User: The target is a CBS domain-containing protein from Gammaproteobacteria.

Target sequence: MRNLQLFSTASVDHLLWSTKVQVAHMDSPALDIFTDFDVARPIVVDASTTAVGTGKIMEKTHAYMRLVIDKDDKFLGVVTMQELSHHNLLMTAKKLEHNIDEVLVTDVMVKREDLQAFDYDQIATAKVSDVVRILKENSLHHMLVIDHELHHIRGIIAASDLARKLSVPIEIHQRPSFSQIFNTAG

Starting nanobody, numbered sequentially along the chain: QVQLQESGGGLVQAGGSLRLSCAASGRTSSINAIGWFRQAPGKEREFVAAIIWRGRGTKYVDSVKGRFTISRDNSKNTVYLEMNSLKPEDTAVYYCGALFNPLARSDRPRVYNYWGQGTQVTVSS

All structures and binding outcomes here are computed predictions, not measurements.

With leucine in place of Phe100 and glutamate in place of Arg110, does the nanobody gain or lose affinity?

Model: It loses predicted affinity. In the starting CDR3, Phe100 rests against target Gln82, and Arg110 forms salt bridges with target Glu113 and Asp114, despite lying near target Lys111. The mutant cannot be placed reliably. Those acidic residues may repel glutamate, but either change could be responsible.

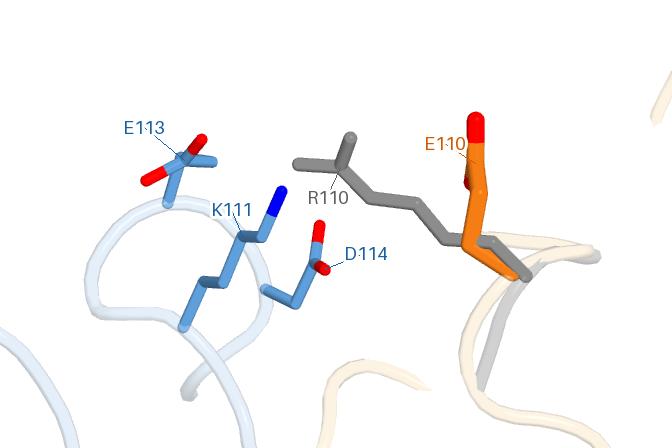
Glutamate (orange) in place of Arg110 (gray), with target Lys111, Glu113 and Asp114 in blue. The close-ups each come from a single predicted structure, whose polar contacts are dashed; only those that persist from model to model count as bonds in the text.

User: Does it hold on more tightly with tyrosine in place of Gly55 and asparagine in place of Tyr114?

Model: Seemingly not; its predicted grip loosens greatly. Gly55 in CDR2 only grazes target Lys136 and Glu137, as Tyr114 in CDR3 does target His87. The mutant has no dependable modelled position, and such faint contacts do not explain the loss.

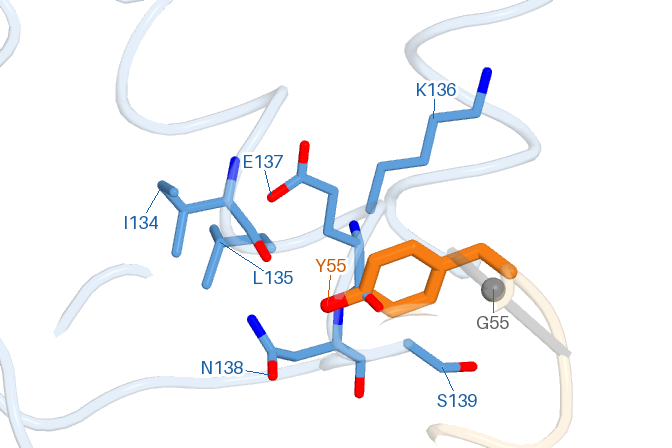
Tyrosine in place of Gly55, overlaid on the parent's pose, with target Lys136, Glu137, Asn138 and Ser139.

User: Is a mutant with histidine in place of Asn32 and threonine in place of Arg56 worth pursuing?

Model: Yes, it is predicted to bind better, and it becomes the parent sequence. In CDR1, His32 still brushes target Asn138 and Ser139, and now Leu140 too. In CDR2, Thr56 makes a backbone-to-backbone hydrogen bond with target Glu137, which Arg56 hardly reaches. That bond may steady the loop, though neither change is tested alone.

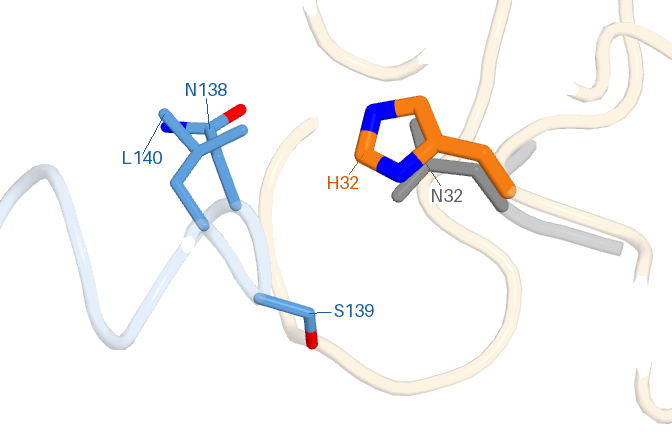
Histidine in place of Asn32, with target Asn138, Ser139 and Leu140.

User: If built, would a mutant with tyrosine in place of Arg108 beat the parent sequence?

Model: Probably not; it is expected to fall short. Arg108 in CDR3 hydrogen-bonds to the backbone of target Glu113 and forms a salt bridge with target Asp114. Tyrosine still lies against Asp114 but makes neither polar link, suggesting that this acidic patch needs more than bulk.

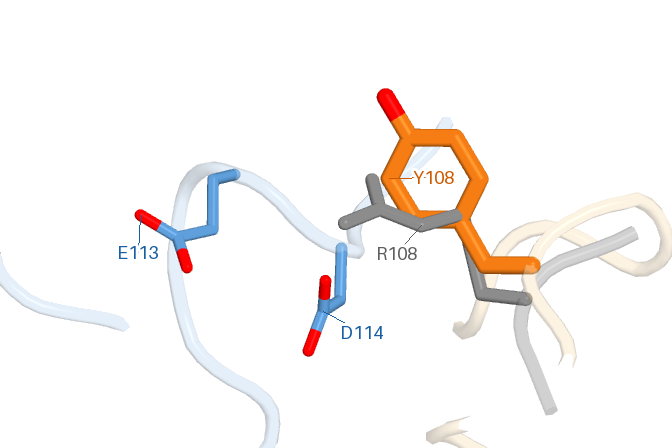
Tyrosine in place of Arg108, with target Glu113 and Asp114.

User: Tyrosine in place of Ile52 and histidine in place of Asn101: better, worse or a tie?

Model: Worse, by a wide predicted margin. Tyr52 in CDR2 still meets target Asn138, and His101 in CDR3 keeps the hydrogen bond to target Glu83 and the contact with target Val110. Elsewhere, binder Arg54 and Pro102 lose their backbone hydrogen bonds to target Ser139 and Gln116, and binder Phe100 leaves target Gln82. The larger rings may displace both loops.

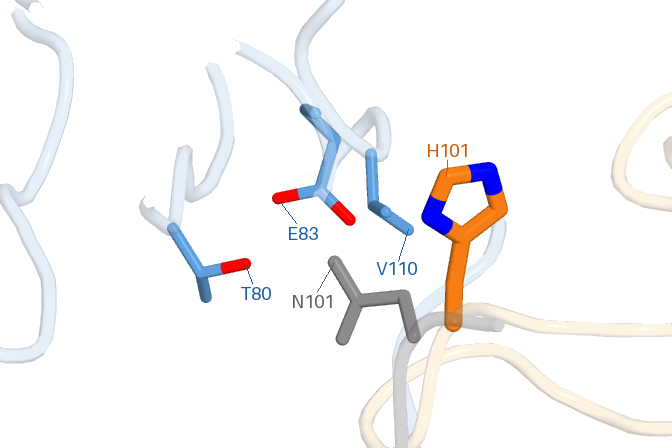
Histidine in place of Asn101, with target Thr80, Glu83 and Val110.

User: Is affinity gained or lost with valine in place of Ile52 and alanine in place of Gly57?

Model: Predicted affinity rises, and both CDR2 changes join the parent sequence. Val52 preserves the contact with target Asn138. Ala57 keeps the backbone pairing with target Glu137 and now touches Asn138 as well, while binder Leu103 reaches target Met65. Trimming one side chain and extending the other may give a closer fit.

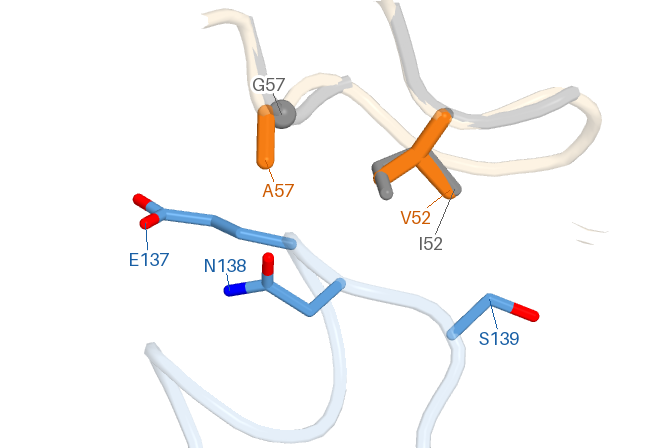
Valine in place of Ile52 and alanine in place of Gly57, with target Glu137, Asn138 and Ser139.

User: Does the grip tighten with leucine in place of His32 and lysine in place of Tyr114?

Model: Apparently not; the modelled grip is far looser. In the parent, binder Tyr114 now hydrogen-bonds to target His87, which lysine only skims. Leu32 retains just a faint contact with target Ser139, and binder Pro102 loses its bond to target Gln116. The missing polar links may outweigh new packing of binder Leu103 against target Val78 and Leu144.

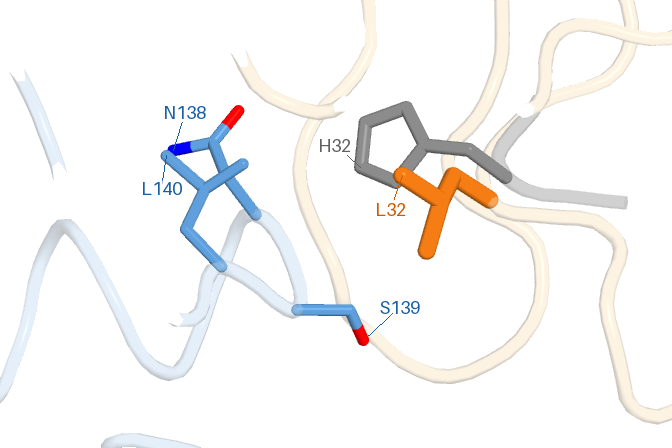
Leucine in place of His32, with target Asn138, Ser139 and Leu140.

User: Is glutamate in place of Pro102 worth pursuing?

Model: Yes, predicted binding improves, and the change is kept. At this CDR3 position, proline offers a backbone hydrogen bond to target Gln116. Glutamate lies against target Leu140 and His141, hydrogen-bonds to the His141 side chain and the backbone of target His141 and His142, and forms a salt bridge with target Arg175. Its carboxylate seems to satisfy donors that proline cannot, although binder Leu103 loses touch with target Met143.

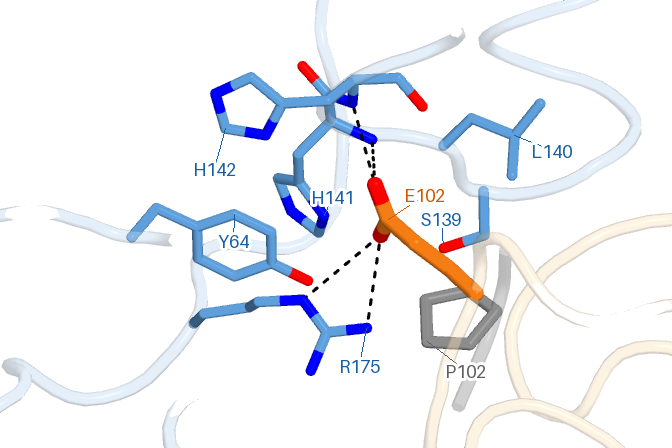
Glutamate in place of Pro102, with target Leu140, His141, His142 and Arg175.

User: Would a mutant built with tyrosine in place of Thr56 and leucine in place of Asn101 outdo the parent sequence?

Model: Probably not; its computed binding is weaker. Tyr56 keeps the backbone bond with target Glu137. Leu101 still touches target Val110, but its nonpolar side chain cannot hydrogen-bond to target Glu83. That is a plausible cost, even as binder Leu103 picks up target Met143 and Leu144.

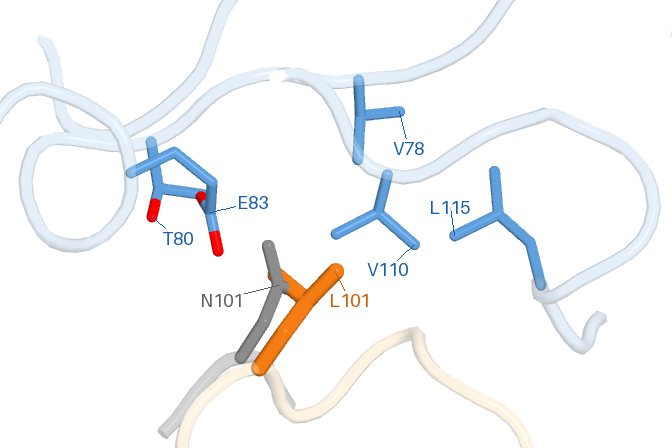
Leucine in place of Asn101, with target Val78, Thr80, Glu83 and Val110.

User: How would you tag arginine in place of Ser30 with phenylalanine in place of Leu103: better, worse or tie?

Model: Better, as predicted, so both are carried forward. In CDR1, Ser30 scarcely meets target Gln82, whereas Arg30 hydrogen-bonds to its side chain and backbone and leans on target Pro176. In CDR3, Phe103 keeps leucine's contacts with target Met65, His142 and Gln116 and adds target Val78, Thr80 and Leu144, apparently filling a largely hydrophobic pocket more fully.

Binder Arg27 and Phe100 also gain hydrogen bonds to target Gln180 and Gln82, respectively, and binder Ala104 settles against target Val110. The credit cannot be divided between the changes.

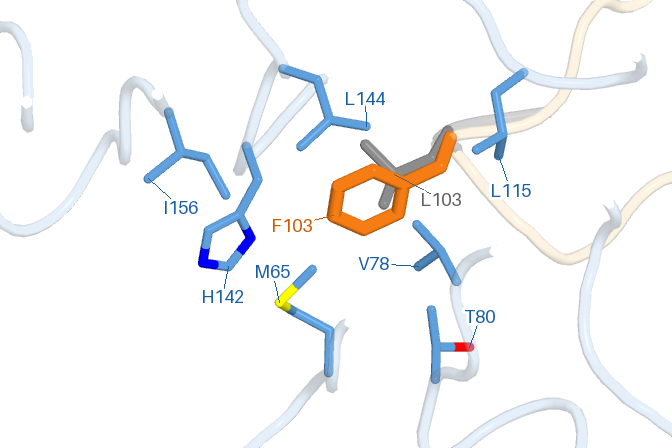
Phenylalanine in place of Leu103, with target Met65, Val78, Thr80, His142 and Leu144.

User: Does aspartate in place of Arg27 raise or lower affinity?

Model: Neither; predicted affinity is about the same, and the parent sequence stays. This CDR1 position gives up its hydrogen bond to the backbone of target Gln180 and merely brushes target Thr184. New contacts between binder Arg30 and target Gly186 may compensate.

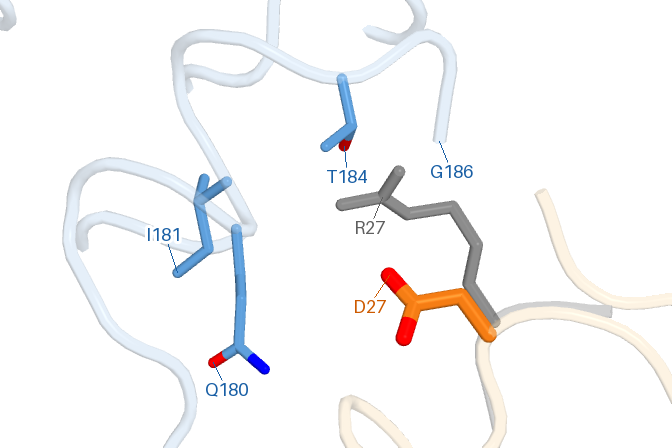
Aspartate in place of Arg27, with target Gln180, Thr184 and Gly186.

User: Is the hold tighter with aspartate in place of Gly55 and phenylalanine in place of Arg105?

Model: Seemingly not; it is modelled as much weaker. Asp55 gains a salt bridge with target Lys136 and presses on target Glu137. In CDR3, Phe105 keeps the backbone bond with target Asp114 but no longer packs against it. Farther away, binder Arg27 and Arg30 lose hydrogen bonds to target Gln180 and Gln82, so a local gain may come with a shift that disturbs CDR1.

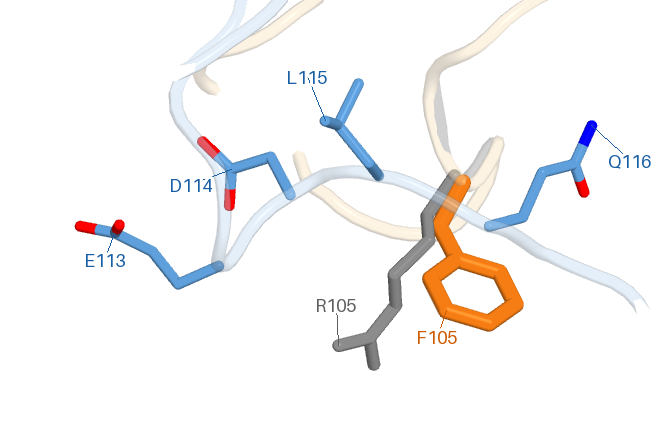
Phenylalanine in place of Arg105, with target Asp114, Leu115 and Gln116.

User: Is there promise in arginine in place of Gly55 with leucine in place of Ala104?

Model: No, predicted binding is far worse. In the parent, Gly55 skirts target Lys136 and Glu137, and Ala104 sits against target Val110. Larger side chains might crowd either site, but the mutant's placement is too uncertain to tell.

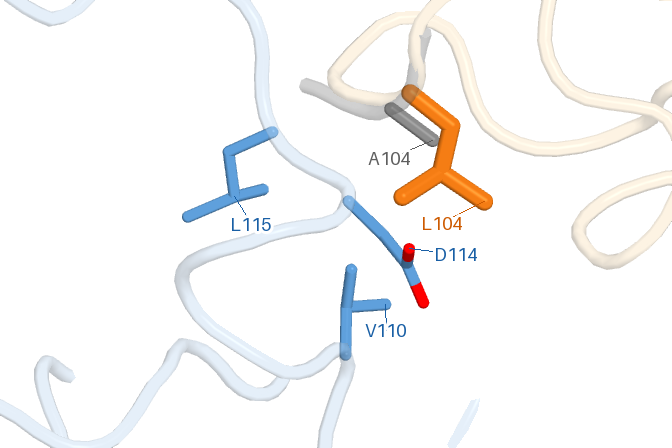
Leucine in place of Ala104, with target Val110, Asp114 and Leu115.

User: Once built, would a mutant with glutamine in place of Arg30 beat the parent sequence?

Model: Probably not; they are expected to be about even, so arginine stays. Gln30 still hydrogen-bonds to target Gln82, though not to its backbone, and touches target Ile181 as well as Pro176. Binder Phe100 loses its bond to Gln82. A positive charge therefore seems dispensable here.

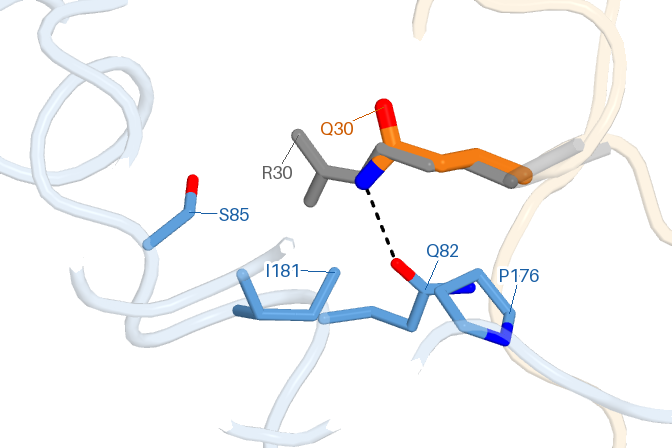
Glutamine in place of Arg30, with target Gln82, Pro176 and Ile181.

User: Better, worse or tie for tryptophan in place of Gly55 and leucine in place of Asn101?

Model: Worse, with a large predicted drop. Trp55 rests on target Ser139, and Leu101 touches target Val78 and Val110 but loses target Glu83. Binder Asn113 bonds to Glu83 instead and binder Phe103 gains packing, yet binder Arg27 and Arg30 again lose hydrogen bonds. The added contacts apparently cannot make up for those lost.

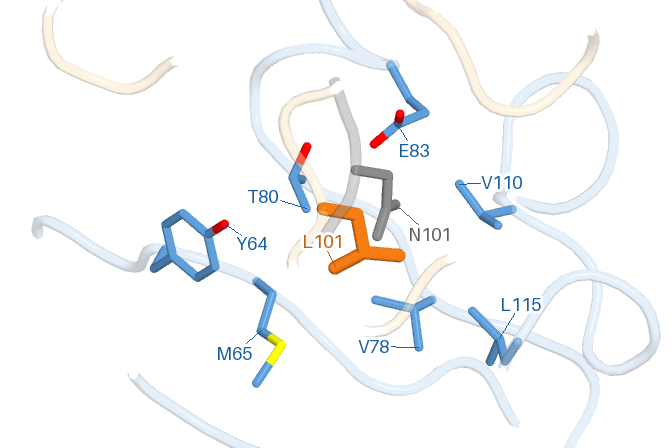
Leucine in place of Asn101, with target Val78, Glu83, Val110 and Leu115.

User: Which design is best overall, and what does this target want?

Model: The best carries Arg30, His32, Val52, Thr56, Ala57, Glu102 and Phe103. It is predicted to bind far better than the start, with a confidently modelled interface.

Final sequence: QVQLQESGGGLVQAGGSLRLSCAASGRTSRIHAIGWFRQAPGKEREFVAAIVWRGTATKYVDSVKGRFTISRDNSKNTVYLEMNSLKPEDTAVYYCGALFNEFARSDRPRVYNYWGQGTQVTVSS

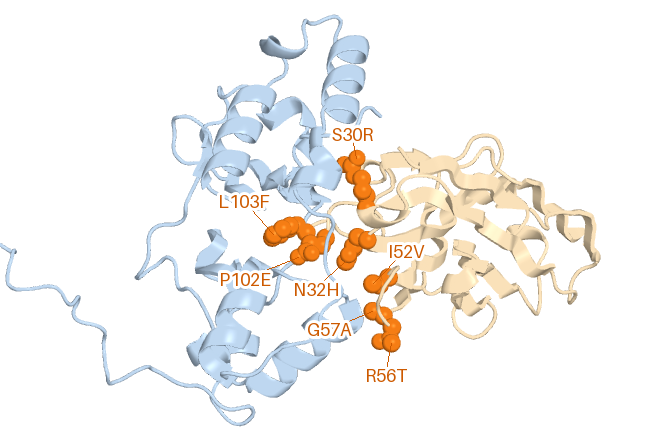
The final complex, with the target pale blue, the binder pale orange and side chains that differ from the start as orange spheres.

The predictions favor an interface carried by CDR3. It has glutamate at 102 for target His141 and His142, a hydrophobic ring at 103 for the pocket around target Met65 and Leu144, and a compact hydrogen-bond donor at 101 for target Glu83. Arginines at binder positions 105, 108 and 110 suit the patch around target Glu113 and Asp114. Of these preferences, only those at 102 and 108 rest on single changes.

In CDR2, they favor small side chains at 52, 56 and 57, with backbone pairing to target Glu137. In CDR1, they favor a long polar residue at 30 facing target Gln82, and tolerate either charge at 27.

They weigh against removing the CDR3 arginines, replacing binder Asn101 or Tyr114, and enlarging binder Gly55. Every mutant at position 55 is predicted to bind far worse, although each also carries a second change.